The target is stress-activated map kinase-interacting protein 1 from Schizosaccharomyces pombe.

Target sequence: GPGHMGSVSNAKAPTSALRALLEHKENSSQNGPLAENFACFCGHAESNALCLNIYFPSSECPSKPLFVELRCNVLVSEAIGYILLQYVNQQCVPPIEDEAQNPNYWNLRIVEDDGELDEDFPALDRVGPLCKFGFDAFALVKACPAQIKENQACYPFKSK

Starting binder, a 64-residue minibinder: QTEEEKLKMYQEVISRAAAKPGKMKLLALFVKMIRNVEPSIFKKLLKNPEIRAIIEEVDRYVAQ

Co-folded model of the target and the binder:
Amino acid sequence: GPGHMGSVSNAKAPTSALRALLEHKENSSQNGPLAENFACFCGHAESNALCLNIYFPSSECPSKPLFVELRCNVLVSEAIGYILLQYVNQQCVPPIEDEAQNPNYWNLRIVEDDGELDEDFPALDRVGPLCKFGFDAFALVKACPAQIKENQACYPFKSK
Amino acid sequence: QTEEEKLKMYQEVISRAAAKPGKMKLLALFVKMIRNVEPSIFKKLLKNPEIRAIIEEVDRYVAQ
């Protein structure tokens, strides 16, 4: 069994757990616009959640996906924001620059095995309901500057 | 994007991908996406004989 590992925490004091929750809440507000706008699409506790493997070609491990759980009724645009939030919250490498912590800087694309992409196939339509696609994997990829400009005009995002 | 613009874009992607070696798996996923998400556009794709032939080849690929 587990031995004493030094001074025991105050497990009988709920104040420590409350303090941790308050610090988590404050950290979420410091992540600001992503959490504020997209945390609500988490599907973790839902029996009908969309369970997806998301690949990040710009990450240090392009063939290793991040598992995300989304609410079943999300649009592609909403999923992009939530996926970006998960990348940031899990401190994936490399970290995303502040100005690119904006869903309009990214697109979602279909993938082959191990997250392989092909530029001949377009990004998903941002207004599409993700559940209808019938896939369990996608890639989040950087949008080109022209696409970022179009996305910003069509889907305003409050980054500040 | 209008339904007509999507139809034209999908036809171009399908034709281009079918003309290149090694694209069959992604093409099958792309056709599946259209079938699931845009059924009205999918029906219109099947009216084009070139596209219908490609989709039939995709269906044979998936069946093996």

All structures and binding effects described here are computational predictions, not measurements.

The R16F/M33W changes are predicted to hurt binding severely. In the starting design, R16 on the binder's first helix forms a salt bridge with target D120, and M33 on its second helix rests against target F133 and F135. With both replaced by aromatic residues, the binder cannot be placed reliably on the target, so the new contacts are unknown. The lost charge pair, the bulk of tryptophan or both could be responsible. Neither change is kept.

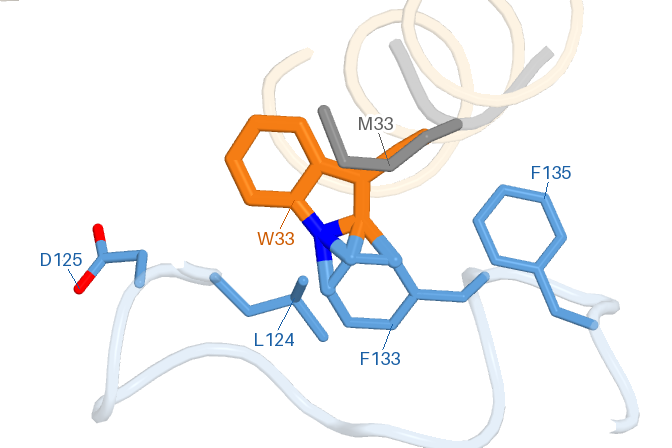
Close-up of M33W with target L124, D125, F133 and F135, showing the old side chain in gray, the new one in orange and target residues in blue. Each close-up shows one of several predicted models, with close polar atoms joined by dashes; only those that persist from model to model count as bonds in the text.

Predicted binding with F30Q worsens sharply. F30, on the second helix, lies against a hydrophobic patch made of target I110, F121 and P122. Glutamine keeps the F121 contact and hydrogen-bonds to target D118, but no longer reaches I110 or P122. The first helix also adjusts: binder Y10 meets F121, and V13 and R16 lean on target D120, while V13 leaves P122 and A17 leaves F121. A polar amide appears to be a poor substitute for a ring on this nonpolar surface, even with a new hydrogen bond.

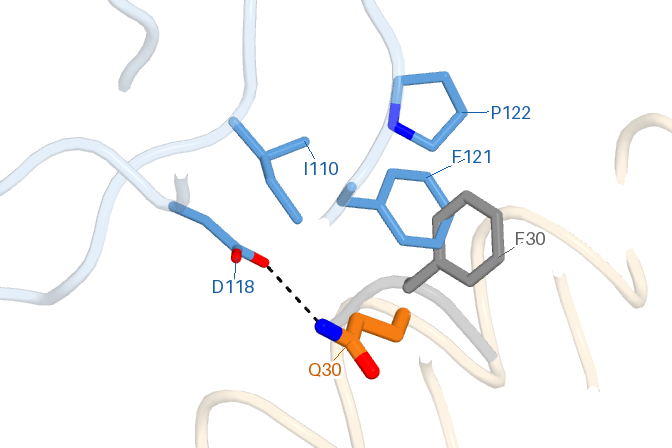
Close-up of F30Q with target I110, D118, F121 and P122.

With K25E, the binder is predicted to perform like the best design so far, still the starting sequence. K25, on the second helix, forms a salt bridge with target D113, whereas glutamate puts a negative charge near both D113 and target E112. That reversal would ordinarily be unfavorable, and the contacts do not explain why it is tolerated. The site may be exposed enough for water to screen the charges. K25 is retained.

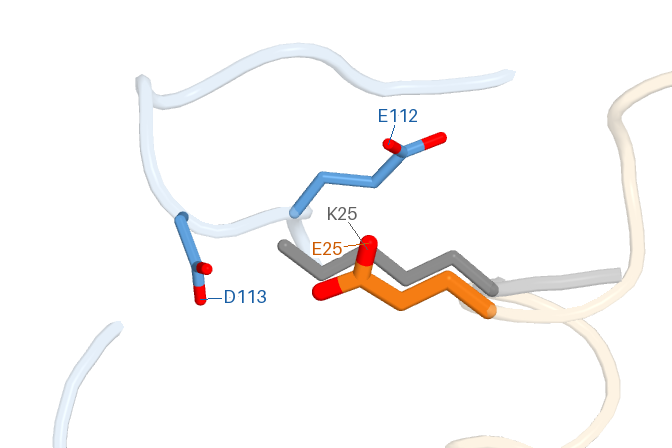
Close-up of K25E with target E112 and D113.

F30I is a large predicted loss for binding. Isoleucine is hydrophobic, yet of the target residues that F30 covers it touches only F121, leaving I110 and P122. Nearby, binder K23 loses its packing and salt bridge with target D118, and binder L26 separates from I110. Taken with the glutamine result, this suggests that position 30 needs the reach and flat shape of the phenyl ring, and that hydrophobicity alone is not enough. F30 stays.

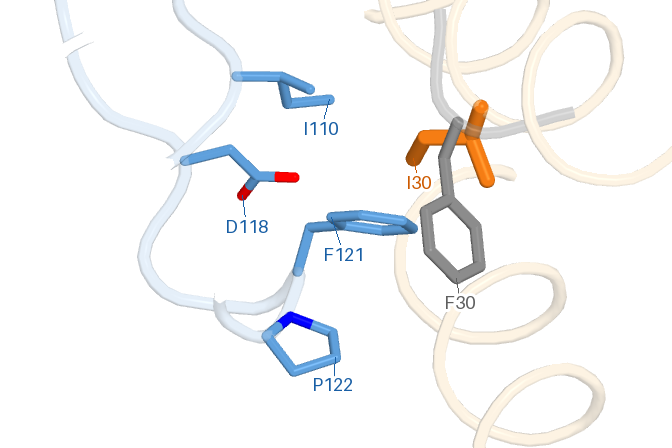
Close-up of F30I with target I110, D118, F121 and P122.

The K6A change is predicted to be neutral for binding. K6, early in the first helix, pairs with target D125, and the much shorter alanine has no lasting contact with the target. This salt bridge therefore seems to contribute little, as is common when a charge pair forms at the cost of giving up favorable contacts with water. The change is not carried forward.

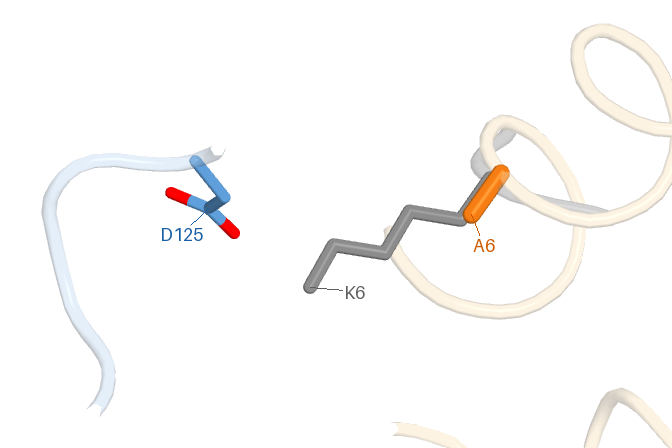
Close-up of K6A with target D125.

Modelled binding with L26R worsens. L26, on the second helix, nestles among target I110, V111, E112, D118 and F121. Arginine still lies against E112, D118 and F121, and it adds a salt bridge with E112 and a hydrogen bond to the backbone of target E116. However, it gives up the nonpolar I110 and V111. Although acidic residues border this site, filling its hydrophobic part appears to matter more than pairing with them, and L26 is retained.

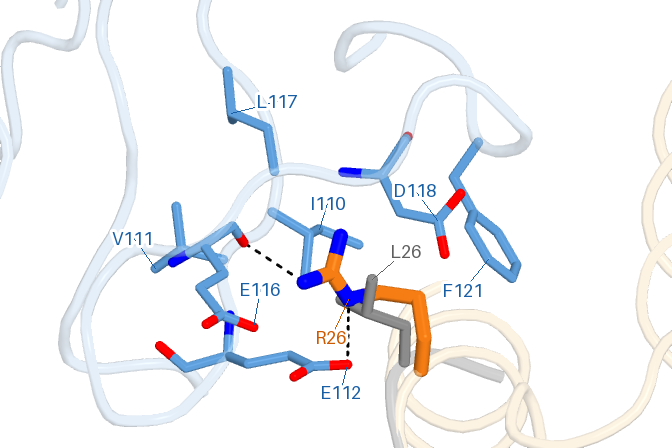
Close-up of L26R with target I110, V111, E112, E116, D118 and F121.

With L29K, the binder is predicted to outperform the best design so far. L29, roughly a helical turn beyond L26, contacts only target F135. Lysine preserves that contact while forming a salt bridge with target D113 and a hydrogen bond to the backbone of target V111. Farther along the helix, binder N36 gains a hydrogen bond to the backbone of target K132. Lysine probably suits this boundary between nonpolar and acidic surface because its carbon chain can do the work of leucine while its charged tip reaches polar partners. L29K is carried forward.

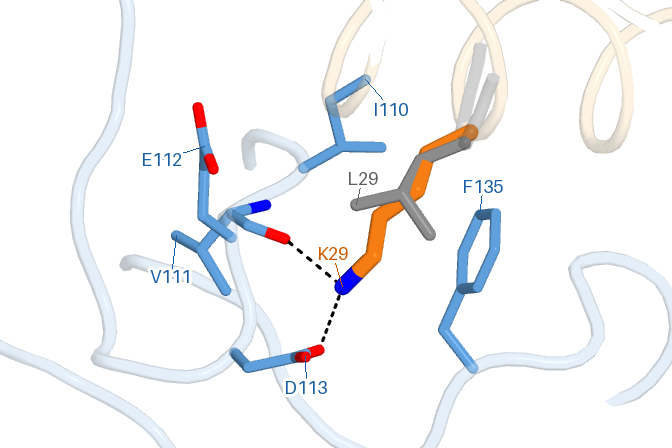
Close-up of L29K with target V111, D113 and F135.

A17I/E38R is a large loss for predicted binding. A17, on the first helix, touches target F121, as does the larger isoleucine. E38, in the loop after the second helix, sits near the like charge of target D125, and arginine turns that into a salt bridge. Both changes look reasonable locally, but the surrounding contacts rearrange. Binder V13 loses F121, K20 gains a salt bridge with target D118, and K23 loses its packing on D118 and trades its salt bridge with target D120 for one with target E112. Crowding by isoleucine near F121 is a possible cause, though this design cannot separate the two changes. Both are dropped.

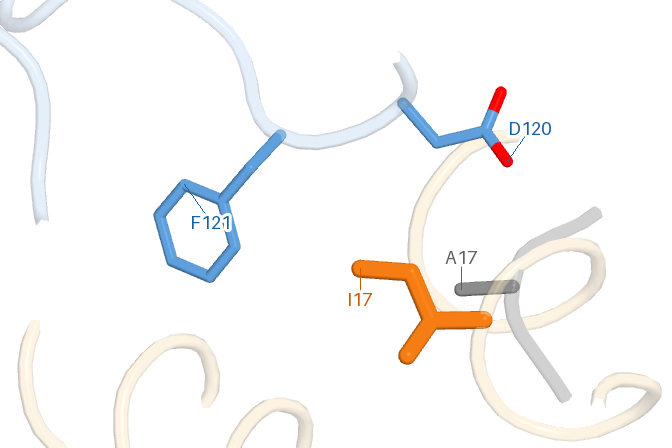
Close-up of A17I with target D120 and F121.

The M9E/K29Y changes are expected to hurt binding substantially. M9, on the first helix, rests on target P122, and glutamate maintains that contact in this design. Tyrosine at position 29 stays against target F135 but lacks the salt bridge with target D113 and the hydrogen bond to the target V111 backbone. Binder F30 also loses touch with target I110. The missing polar contacts of K29 are a plausible explanation, although a contribution from M9E cannot be excluded. The L29K design remains the best so far.

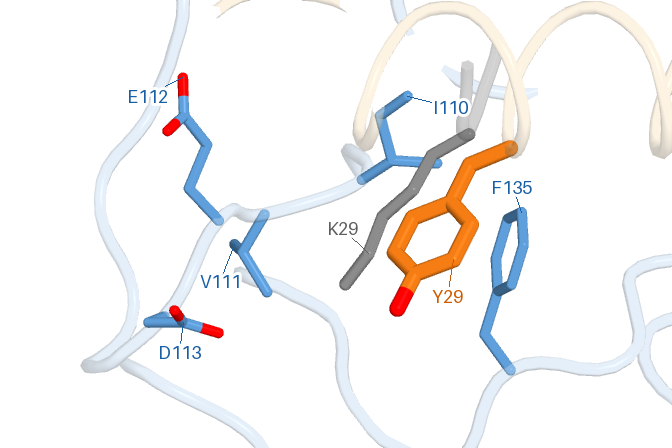
Close-up of K29Y with target V111, D113 and F135.

Predicted binding with E38F holds. Phenylalanine removes the negative charge that this binder loop presents to target D125 and lies against that residue instead, while binder M33 loses its contact with target F135. Either the original repulsion is mild, or the benefit of removing it is offset by the lost packing. An aromatic ring also has little to gain from an aspartate. E38 is retained.

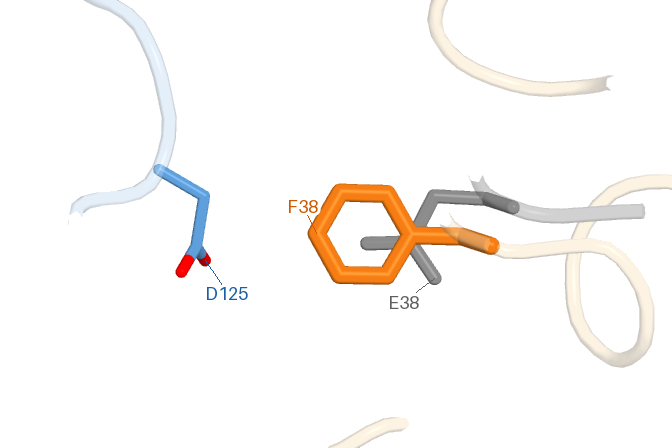
Close-up of E38F with target D125.

With M9E/L26M, the binder is predicted to do better than the best design so far. Glutamate at position 9 now only grazes target P122, which M9 rested against. Methionine at position 26 contacts the same target residues as leucine: I110, V111, E112, D118 and F121. Its flexible, unbranched chain may fit the site more closely while keeping the nonpolar contacts that arginine lost. The contacts themselves do not explain the gain, however, and neither change is tested alone. Since M9E is compatible with an improvement here, K29Y becomes the likelier cause of the earlier loss with M9E/K29Y. Both M9E and L26M are carried forward alongside L29K.

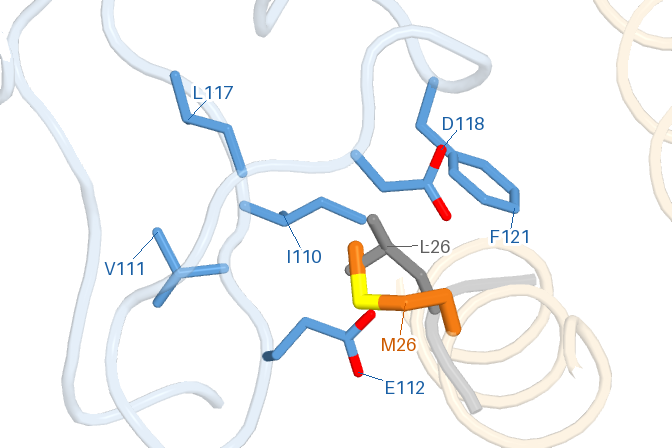
Close-up of L26M with target I110, V111, E112, D118 and F121.

V13F/K20R is a major predicted loss for binding. V13, on the first helix, fits against target F121 and P122, whereas phenylalanine contacts P122 and target D120 but misses F121. K20, in the loop between the first two helices, lies along D120 and forms a salt bridge with it. Arginine bridges to both D120 and target D118 but loses the packing. In addition, binder K23 switches from D120 to target E112, M26 leaves D118 and L27 leaves F121. As with A17I/E38R, a larger side chain facing F121 accompanies a disturbed interface, which suggests limited room there, although K20R may share responsibility. Neither change is kept.

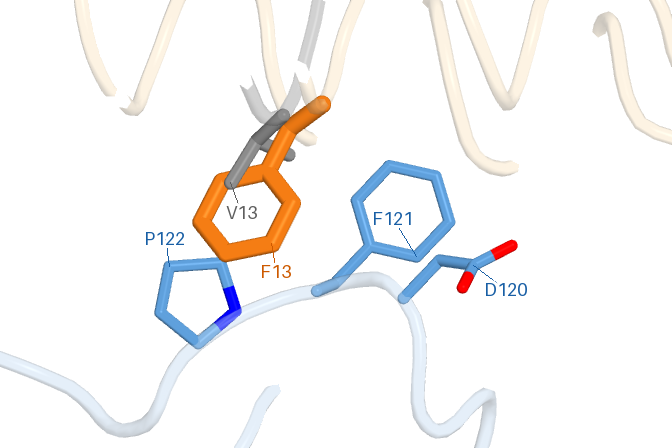
Close-up of V13F with target D120, F121 and P122.

The K23D change hurts predicted binding. K23, at the start of the second helix, lies against target D118 and forms salt bridges with both D118 and target D120. Aspartate removes these interactions and places a negative charge beside the same acidic pair. Unlike the reversal at position 25, this one carries a clear cost, suggesting that K23 is the more important charge partner.

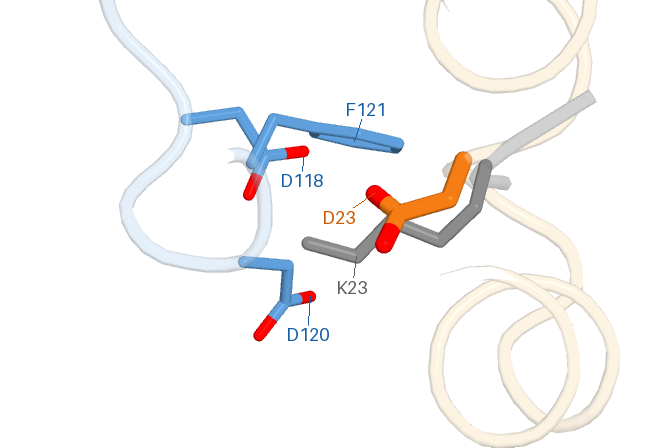
Close-up of K23D with target D118 and D120.

Computed binding with K23V also worsens. Valine makes only marginal contact with target D118 and cannot form salt bridges. Binder K20 picks up a salt bridge with D118, apparently without making up the deficit, and binder M26 loses its contact with that residue. Because an uncharged replacement is also unfavorable, repulsion alone is unlikely to account for the aspartate result. The long, positively charged side chain itself seems valuable, and K23 stays.

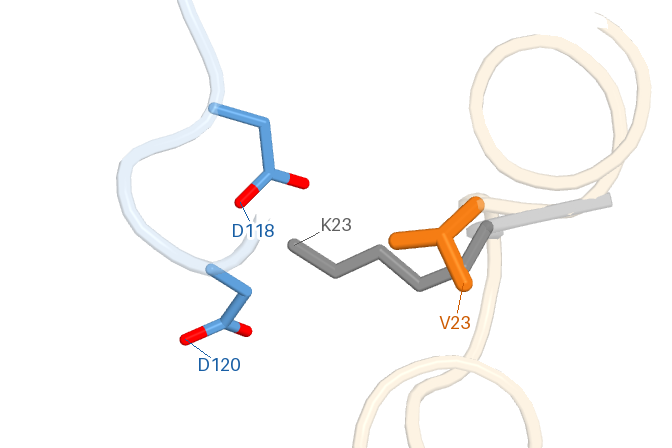
Close-up of K23V with target D118 and D120.

With F30L/K32R, the binder is predicted to fall far short of the best design so far. In that design, F30 covers target F121 and P122, while leucine reaches only F121. K32, on the same helix, lies against target G134 and F135 and hydrogen-bonds to the G134 backbone, and arginine reproduces all of this. F30L is thus the more likely cause, though it is not isolated. Glutamine, isoleucine and leucine at position 30 all lose P122, which supports the idea that the ring is needed to span the patch. Both changes are dropped.

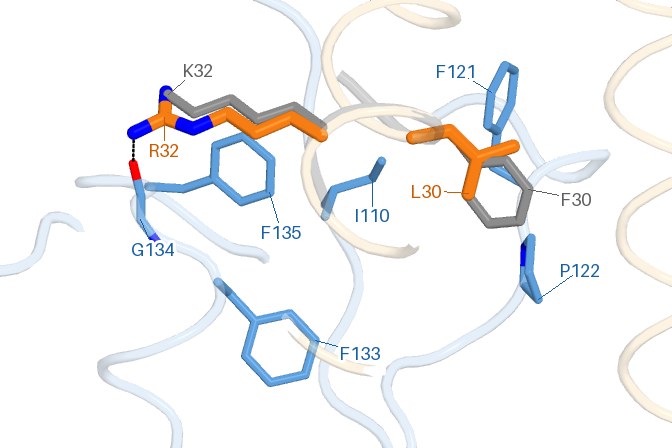
Close-up of F30L/K32R with target F121, P122, G134 and F135.

A17E is predicted to be binding-neutral. Glutamate retains the contact that alanine makes with target F121 and adds one with target D120, but brings its charge close to D120 and target D118. Binder K23 also loses its packing against D118. The added contact may balance these costs, or the neighboring binder lysines may soften the repulsion. Position 17 can evidently take a longer, flexible side chain, so any crowding with isoleucine would reflect its branched shape more than size alone. A17 is retained.

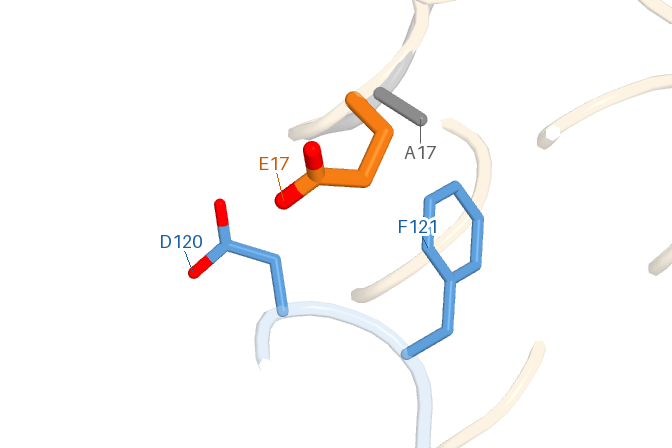
Close-up of A17E with target D120 and F121.

The K25H/F30S changes are predicted to hurt binding severely. They replace the lysine that pairs with target D113 and the ring that covers target F121 and P122. No dependable bound arrangement emerges, so the new contacts cannot be described. Position 25 tolerated a charge reversal earlier, whereas every other design replacing F30 fares much worse, making the small, polar serine the probable but unproven cause. Neither change is kept.

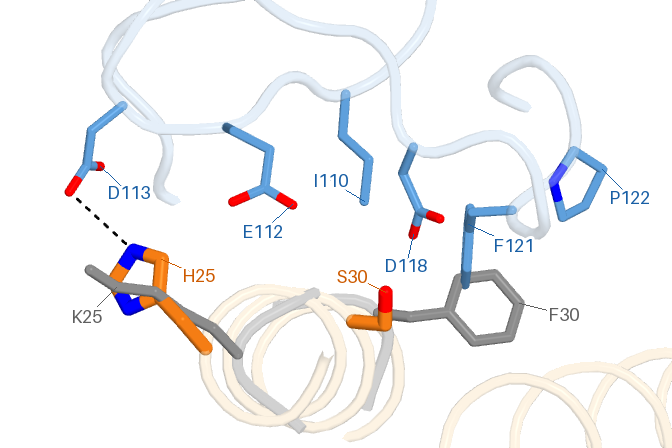
Close-up of K25H/F30S with target D113, F121 and P122.

The best design overall carries M9E, L26M and L29K. It is predicted to bind far better than the starting design, and its interface is modelled with confidence.

Final sequence: QTEEEKLKEYQEVISRAAAKPGKMKMLAKFVKMIRNVEPSIFKKLLKNPEIRAIIEEVDRYVAQ

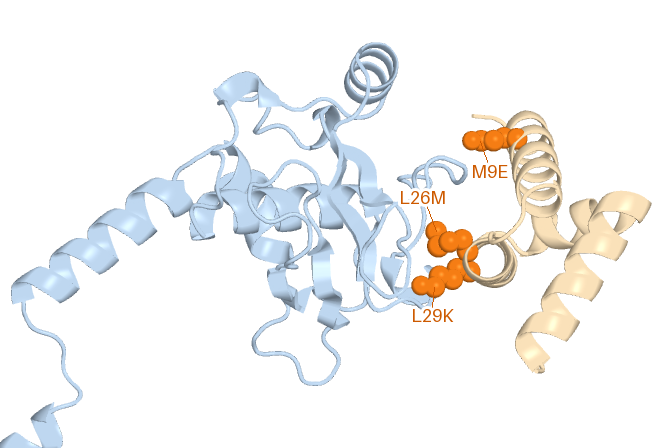
The final complex, with the target in pale blue, the binder in pale orange and the side chains that differ from the start as orange spheres.

Against this target, the predictions favor a binder that covers the hydrophobic surface closely and places positive charges at selected acidic sites beside it. The second helix carries most of the interface. It needs phenylalanine at position 30 across target F121 and P122, and a nonpolar side chain at position 26, methionine in the best design, reaching target I110 and V111. Lysine is favored at position 23, between target D118 and D120, and at position 29, where it combines contact with target F135 and polar bonds to target D113 and the V111 backbone. Binder V13, A17 and L27 surround target F121, while K32, M33, N36 and V37 line the target stretch from K132 to F135, although the individual importance of most of these is not established.

The predictions argue against smaller or polar replacements for F30, arginine at position 26 and the removal of lysine from position 23. Less certainly, because they come in paired changes, they disfavor aromatic residues at positions 13, 16, 29 and 33 and isoleucine at position 17. Positions 6, 25 and 38 each tolerate a very different side chain with little predicted effect. A new salt bridge or hydrogen bond is favored where it adds to existing nonpolar packing, and disfavored where it comes at the expense of that packing.